The target is the ribosome-associated translation inhibitor RaiA from Candidatus Wolfebacteria.

Target sequence: MDMQINIKATNLELTPAIREYIEIKIGSLKRFLKRFEDKSEIEVFVEIARTTRHHHKGNVFYAEVTFSIGKKIFRAEHSDWNIRVAIDRVKDKLQEEIKKYKETKLKITKLK

Starting antibody Fv, with heavy (HC) and light (LC) chains each numbered sequentially: VH: QVQLQESGPGLVAPSQSLSITCTVSGFSYNPGGVNWVRQPPGKGLEWLGMIWSNGSTKYNSALKSRLSISKDNSKSQVFLKMNSLHTDDTARYYCARLQSFYLAYWGQGTTLTVSS VL: DIVLTQSPASLSASVGETVTITCRASGNIDVDLAWYQQKQGKSPQLLVYYVKYLADGVPSRFSGSGSGTQYSLKINSLQPEDFGSYYCQHSYDFPWTFGGGTKLEIK

Backbone model:
């Protein structure tokens, strides 16, 4: 299974360092997606942004990740003071949701 | 924090068309995972459809022929359009945003009345 | 389309009681079921997802269960803030649909 990661940056420079950070962090989800699907490739959409307005002092950086496996859609978003922390939080949210989804299927089987 | 706000015409005559706008404020310049849900007065929730970041859409089967969802990334807006309005289309219209498969973030809704 | 049938359609209960609301699907929806709470005059709020996981800030007196075509939401020891309407919703296949709702009123 390979991940094709598409990154869009808005009001924020997509430096090589930030691109590499996204690819490593979001790419780490690949291990949790094995056994979901026999398909070889997943298309992942990442958006990172800096707000142009300071409505909420503190959390000026935004990250969002969306991907599909068959009919299943996983999406999360997070805002933070630090773009790398925002990316970390999105990865953690998606990892936990994948894990909960898998665990629920196992527990439903056992309850029968 | 991501916020959603609906705006629409309020009152529309039968047989005309509806356009309701969902403004996704704050941080998103490519709104995706946006769903439309309506609620007639005193009644339950009805899913209308959704749009993803790449522009793909899915629609309620019964309304598909009258319904379209589109977006304008430069304005961070998602649009619900519905043709050939009936009085039965009177409802509160919500936009809501996905966390995975569920609607975690909701706007306050906007009321549409279809009346002569 | 998968139809979700909630029961009861309405119910009256006192503070401190335990109630159960059911959601029956016309076909298998696996684990792709959520519950929403809507207080009068307000937008719906996510309560439960993936059948049994509580959304952030939802008290532990709420619990969800079920599998296949039969699902339940249980509210232990009702509080005044729990009165309102409850909707199940599936995301198993398109179109997504909501149940007809259950109105929970104070006795």
């Amino acid at each position: 299974m390979d991940m094709q990661i598409n990154i869009k940056a808005t009001n924020l420079e997509l430096t090589p360092a930030i691109r590499e950070y996204i690819e490593i962090k979001i790419g780490s989800l690949k291990r949790f997606l094995k056994r979901f699907e026999d398909k070889s490739e997943i298309e992942v959409f990442v958006e990172i942004a800096r707000t142009t307005r300071h409505h909420h002092k503190g959390n000026v950086f935004y990250a969002e990740v969306t991907f599909s496996i068959g009919k299943k859609i996983f999406r999360a978003e997070h805002s933070d003071w630090n773009i790398r922390v925002a990316i970390d939080r999105v990865k953690d949210k998606l990892q936990e949701e994948i894990k909960k989804y898998k665990e629920t299927k196992l527990k439903i089987t056992k309850l029968k | 924090q991501v916020q959603l706000q609906e705006s629409g015409p309020g009152l529309v005559a039968p047989s005309q068309s509806l356009s309701i706008t969902c403004t996704v404020s704050g941080f998103s310049y490519n709104p995706g995972g946006v769903n439309w849900v309506r609620q007639p007065p005193g009644k339950g929730l009805e899913w209308l459809g959704m749009i993803w970041s790449n522009g793909s859409t899915k629609y309620n089967s019964a309304l598909k022929s009258r319904l379209s969802i589109s977006k304008d990334n430069s304005k961070s807006q998602v649009f619900l359009k519905m043709n050939s309005l009936h009085t039965d289309d009177t409802a509160r219209y919500y936009c809501a945003r996905l966390q995975s498969f569920y609607l975690a973030y909701w706007g306050q809704g906007t009321t549409l009345t279809v009346s002569s | 389309d998968i139809v979700l049938t909630q029961s009861p359609a309405s119910l009256s209960a006192s503070v401190g009681e335990t109630v159960t609301i059911t959601c029956r699907a016309s076909g298998n929806i696996d684990v792709d079921l959520a519950w929403y709470q809507q207080k009068q005059g307000k937008s719906p709020q996510l309560l439960v997802y993936y059948v049994k996981y509580l959304a952030d800030g939802v008290p532990s007196r709420f619990s969800g269960s079920g599998s296949g075509t039969q699902y339940s939401l249980k509210i232990n020891s009702l509080q005044p803030e729990d009165f309102g309407s409850y909707y199940c919703q599936h995301s198993y296949d398109f179109p997504w649909t909501f149940g007809g709702g259950t109105k929970l009123e104070i006795k």

Every structure and outcome here is a computed view of the interface, not a laboratory result.

In the first step, HC Q99G seems to diminish affinity. The glutamine hydrogen-bonds to the backbone of target R75 and rests against A76, while glycine only grazes R75. Neighboring HC S100 gains a bond to that backbone, apparently without making up the loss in this setting. The starting sequence remains the working design.

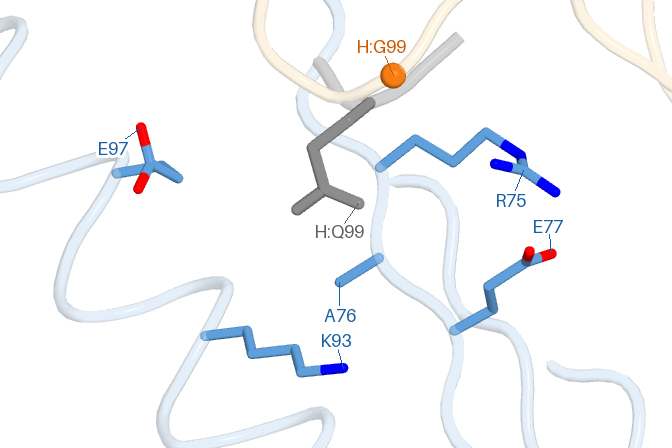
HC Q99G near target R75, A76 and E97, with the old side chain in gray, the new in orange and target residues in blue. Here and below, any dashes link polar atoms that lie close in one sampled model; a bond that most other predictions lack is treated as absent in the text.

On this prediction, HC F101Q would make binding no different. The CDR-H3 phenylalanine lies against target K72, I73, F74 and Y101. Glutamine keeps only I73 but adds a hydrogen bond to its backbone, which suggests the ring is dispensable. The mutation is not kept.

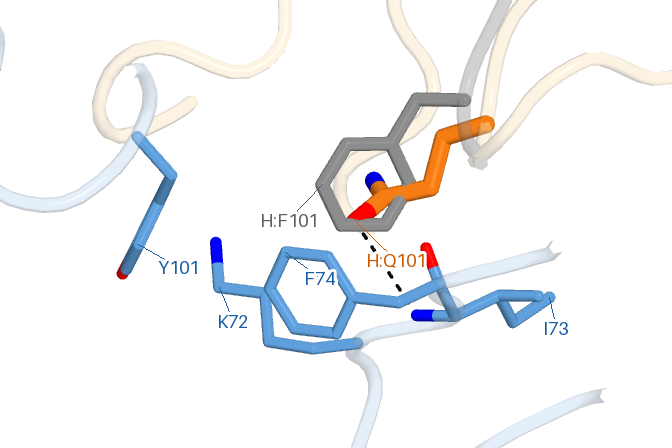
HC F101Q with target K72, I73, F74 and Y101.

With LC K52L in place, the binder is predicted to outperform the working design. The CDR-L2 lysine sits close to target K107, positive against positive. Leucine packs against T104 and K107 on the target helix, so it probably both relieves repulsion and adds nonpolar contact. This variant becomes the working design.

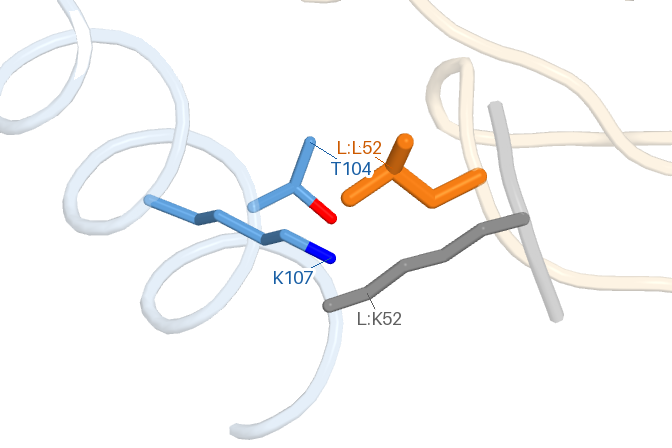
LC K52L with target T104 and K107.

The HC L98I variant may well bind about as tightly as the working design, by prediction. A hydrogen bond from this CDR-H3 residue's backbone to target R75 gives way to packing on the same arginine, and HC R97 loses its bond to target Y62. The exchange looks even, and leucine stays.

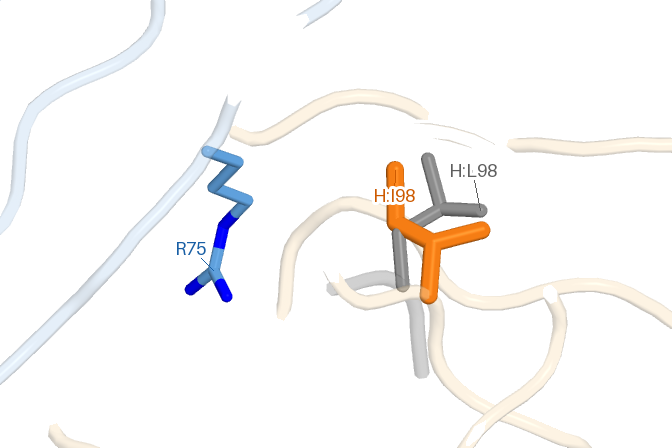
HC L98I with target R75.

With HC L98Y/S100Y and LC L52F, the binder is expected to hold the target less avidly. HC Y98 bonds to the backbone of target I73, and LC F52 extends to I108. HC Y100 packs on target K93 and E97 but gives up the serine's hydrogen bond to E97 and its contact with F74. HC Y102 also loses its bond to E97. Three larger rings may disturb this polar network, though none can be blamed individually. All are dropped.

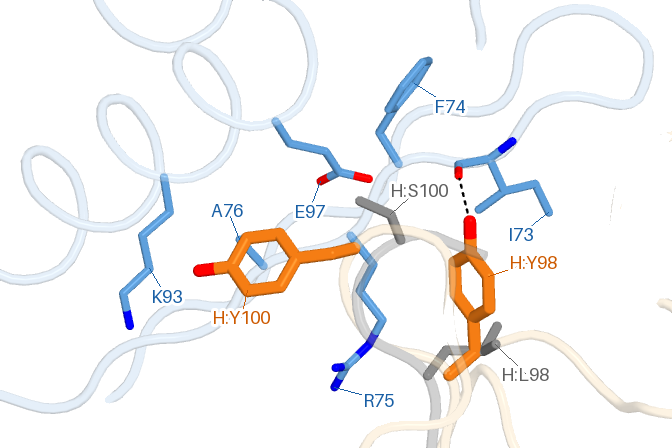
HC S100Y/L98Y with target I73, F74, R75, K93 and E97.

The modelled interaction of the HC R97Y variant loses strength against the working design. This CDR-H3 arginine forms salt bridges with target E64 and E77 and a hydrogen bond with Y62. Tyrosine bonds to R75 and packs on R75 and E77, but has no charge to offer the glutamates. Those pairings evidently outweigh the arginine's proximity to positive R75, and it is retained.

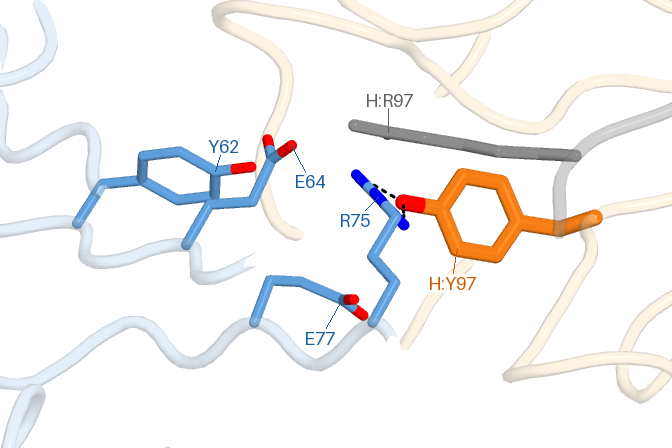
HC R97Y with target Y62, E64, R75 and E77.

HC F27L/Y29D/Q99D seems to diminish affinity. In CDR-H1, HC F27 packs on target T51 and Y62, while HC Y29 packs on A49 and T51 and bonds to the T52 backbone. Leucine merely brushes target E77 and S79, and the aspartate at HC 29 touches R53 instead. HC D99 finds no steady partner. Lost aromatic packing is a plausible cause, but the mutations are not separated, and none is kept.

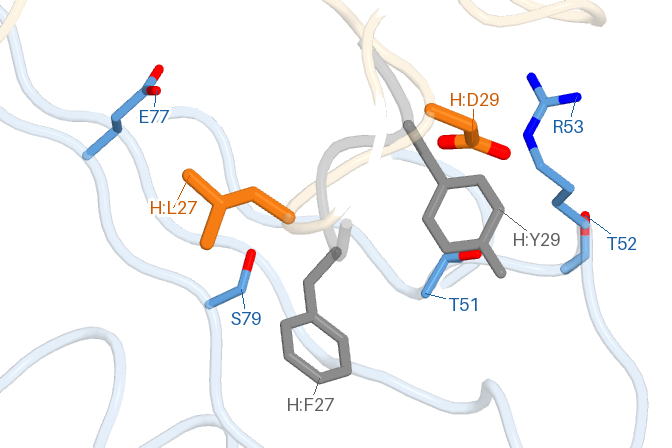
HC Y29D/F27L with target T51, T52, R53, E77 and S79, the old binder overlaid on the new pose.

On this prediction, LC D30N would make binding weaker. The CDR-L1 aspartate forms salt bridges with target K72 and K105, whereas asparagine hardly reaches K105. Since the two side chains are nearly the same shape, the negative charge is probably what counts. Aspartate stays.

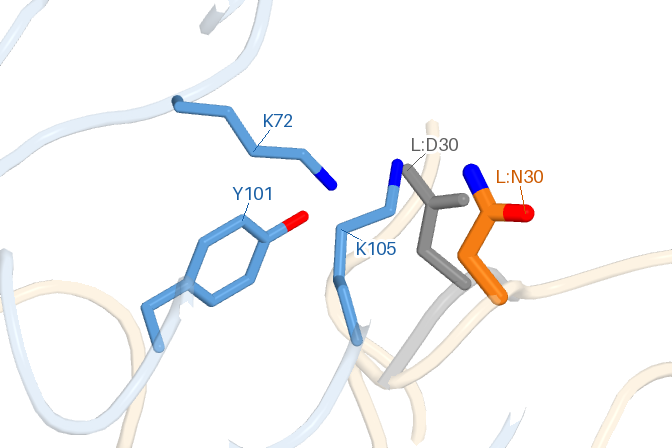
LC D30N with target K72, Y101 and K105.

With LC Y50H in place, the binder is computed to underperform the working design. Histidine preserves packing on target K100 and Y101 and the backbone hydrogen bond to T104, but loses the tyrosine's packing and hydrogen bond with E97. HC Y102 lets go of E97 too. The shorter ring seems unable to span this stretch of helix, so tyrosine remains.

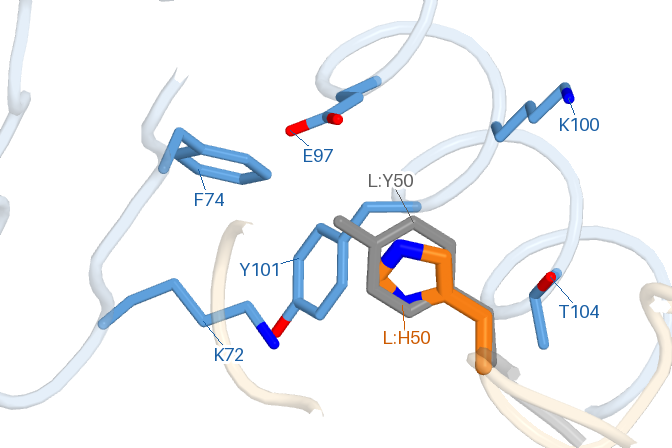
LC Y50H with target E97, K100, Y101 and T104.

Taken alone, the LC D32N variant is predicted to bind less tightly than the working design. The aspartate forms a salt bridge with target K72 and both bonds to and packs on Y101. Asparagine manages only a neutral hydrogen bond to K72, and the bridge from LC D30 to that lysine also disappears. Weaker pairing with K72 is a likely cost, and the mutation is discarded.

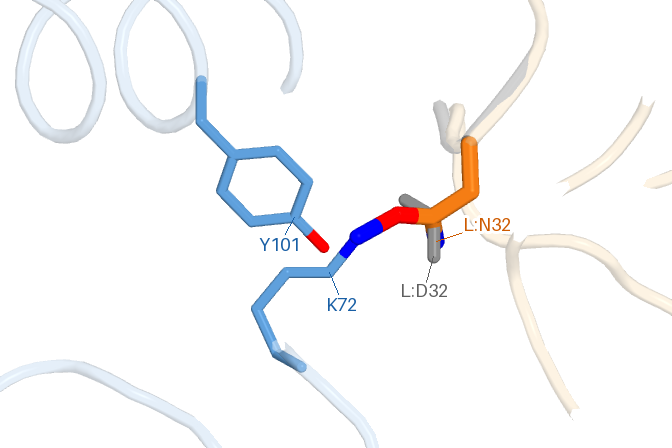
LC D32N with target K72 and Y101.

With LC L52F by itself, the binder may well bind less avidly, according to the model. Phenylalanine keeps target T104 and K107 and adds I108, so its own contacts do not explain the drop. LC D32 loses its hold on target Y101, hinting that the larger ring shifts the light chain. Leucine is kept.

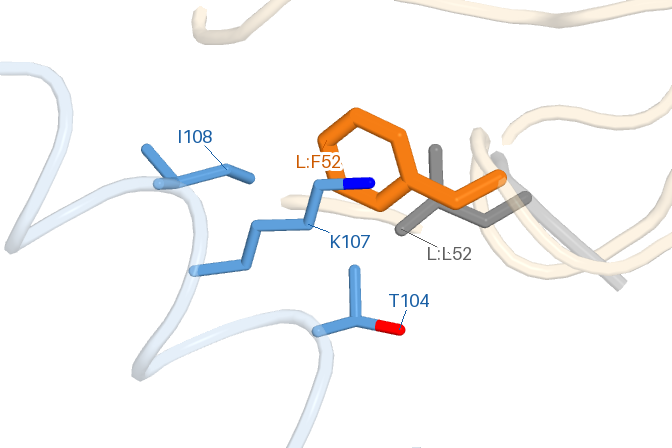
LC L52F with target T104, K107 and I108.

The predicted interaction of the HC G33W variant gains strength over the working design. Glycine at this CDR-H1 position has no steady contact. Tryptophan packs on target T66, I73 and R75 and hydrogen-bonds to E64, apparently filling vacant space over the strands without displacing other contacts. It joins LC K52L in the working design.

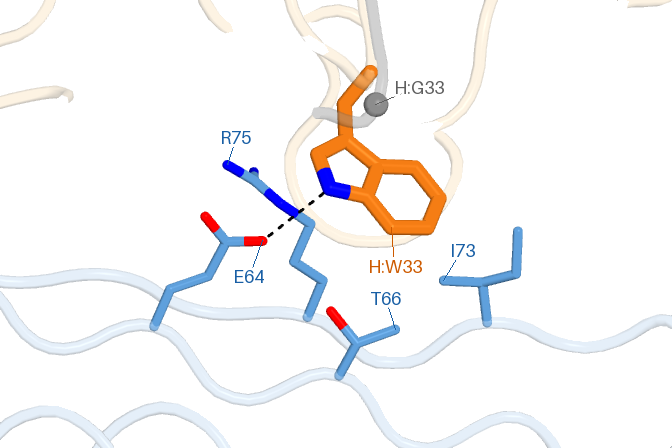
HC G33W with target E64, T66, I73 and R75.

HC Y102R with LC D32P/Y92N seems to leave affinity intact. Arginine replaces the tyrosine's hydrogen bond and packing at target E97 with a salt bridge. Proline largely abandons target K72 and Y101, and LC D30 loses its bridge to K72. However, LC N92 in CDR-L3 hydrogen-bonds to that lysine, which the tyrosine only skimmed. Gains may offset losses, and the set is not adopted.

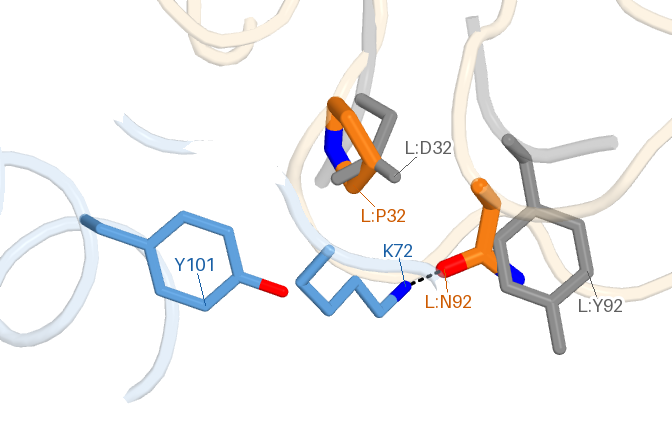
LC D32P/Y92N with target K72 and Y101.

On this prediction, HC Q99G/F101N with LC F94Y would make binding stronger. Glycine gives up the glutamine's hydrogen bond, now to target E97, and asparagine gives up packing on I73, F74 and Y101. LC Y94 makes faint contact with target K71 and I73, where phenylalanine had nothing steady. These contacts do not explain the gain. Elsewhere, HC W33 and HC W52 both settle on target F45, and HC W33 bonds to T66, so a slimmer CDR-H3 may let the heavy chain seat better. HC Q99G alone was unfavorable in the starting design, and no single mutation can take the credit. All three enter the working design.

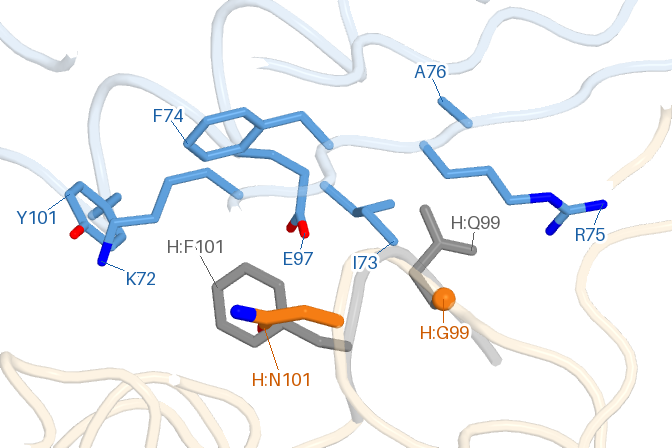
HC F101N/Q99G with target K72, I73, F74, R75, E97 and Y101.

With HC Y102M in place, the binder is expected to underperform the working design. Tyrosine hydrogen-bonds to target E97, while methionine scarcely touches it. LC Y50 gains a bond to E97, apparently without compensating. Together with the arginine variant, this suggests the position needs a polar partner for the glutamate. Tyrosine stays.

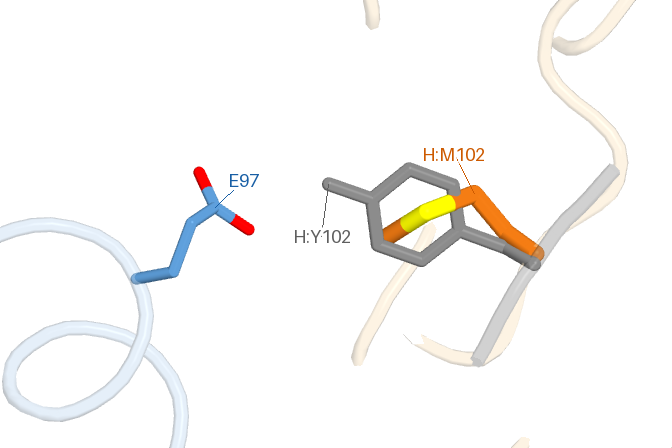
HC Y102M with target E97.

The best design carries HC G33W/Q99G/F101N and LC K52L/F94Y. It is predicted to bind far better than the start, with a confidently modelled interface.

Final sequence: VH: QVQLQESGPGLVAPSQSLSITCTVSGFSYNPGWVNWVRQPPGKGLEWLGMIWSNGSTKYNSALKSRLSISKDNSKSQVFLKMNSLHTDDTARYYCARLGSNYLAYWGQGTTLTVSS VL: DIVLTQSPASLSASVGETVTITCRASGNIDVDLAWYQQKQGKSPQLLVYYVLYLADGVPSRFSGSGSGTQYSLKINSLQPEDFGSYYCQHSYDYPWTFGGGTKLEIK

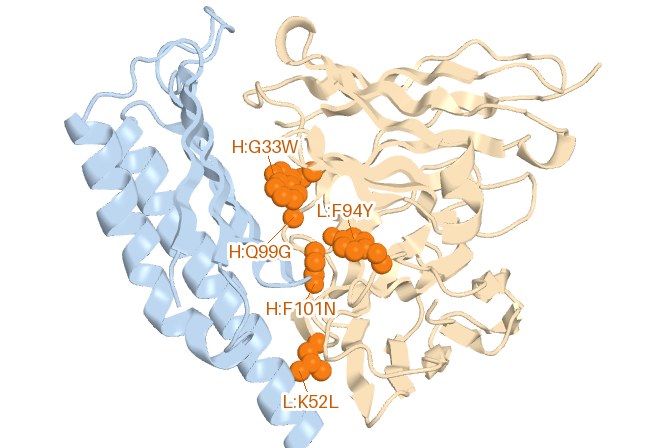
The final complex, with the target in pale blue, the binder in pale orange and side chains that differ from the start as orange spheres.

Against RaiA's strands, the predictions favor a large aromatic at HC 33, where tryptophan covers target F45, T66, I73 and R75, and arginine at HC 97 to engage E64 and Y62. The aromatics at HC 27 and 29 and the small serine at HC 100 look worth keeping, although they were only changed in combinations. HC 98 accepts leucine or isoleucine, HC 101 needs no ring, and glycine at HC 99 is favored only alongside the accompanying mutations.

Along the helix, the predictions favor a hydrogen-bond donor at HC 102 for target E97, tyrosine at LC 50 across E97, K100 and Y101, and a medium aliphatic side chain at LC 52 against T104 and K107. Target K72 and K105 are best met by aspartate at LC 30, with another at LC 32 for K72. The predictions disfavor neutralizing either aspartate on its own, removing the charge at HC 97, leaving E97 without its polar partners, and placing lysine or phenylalanine at LC 52 beside target K107.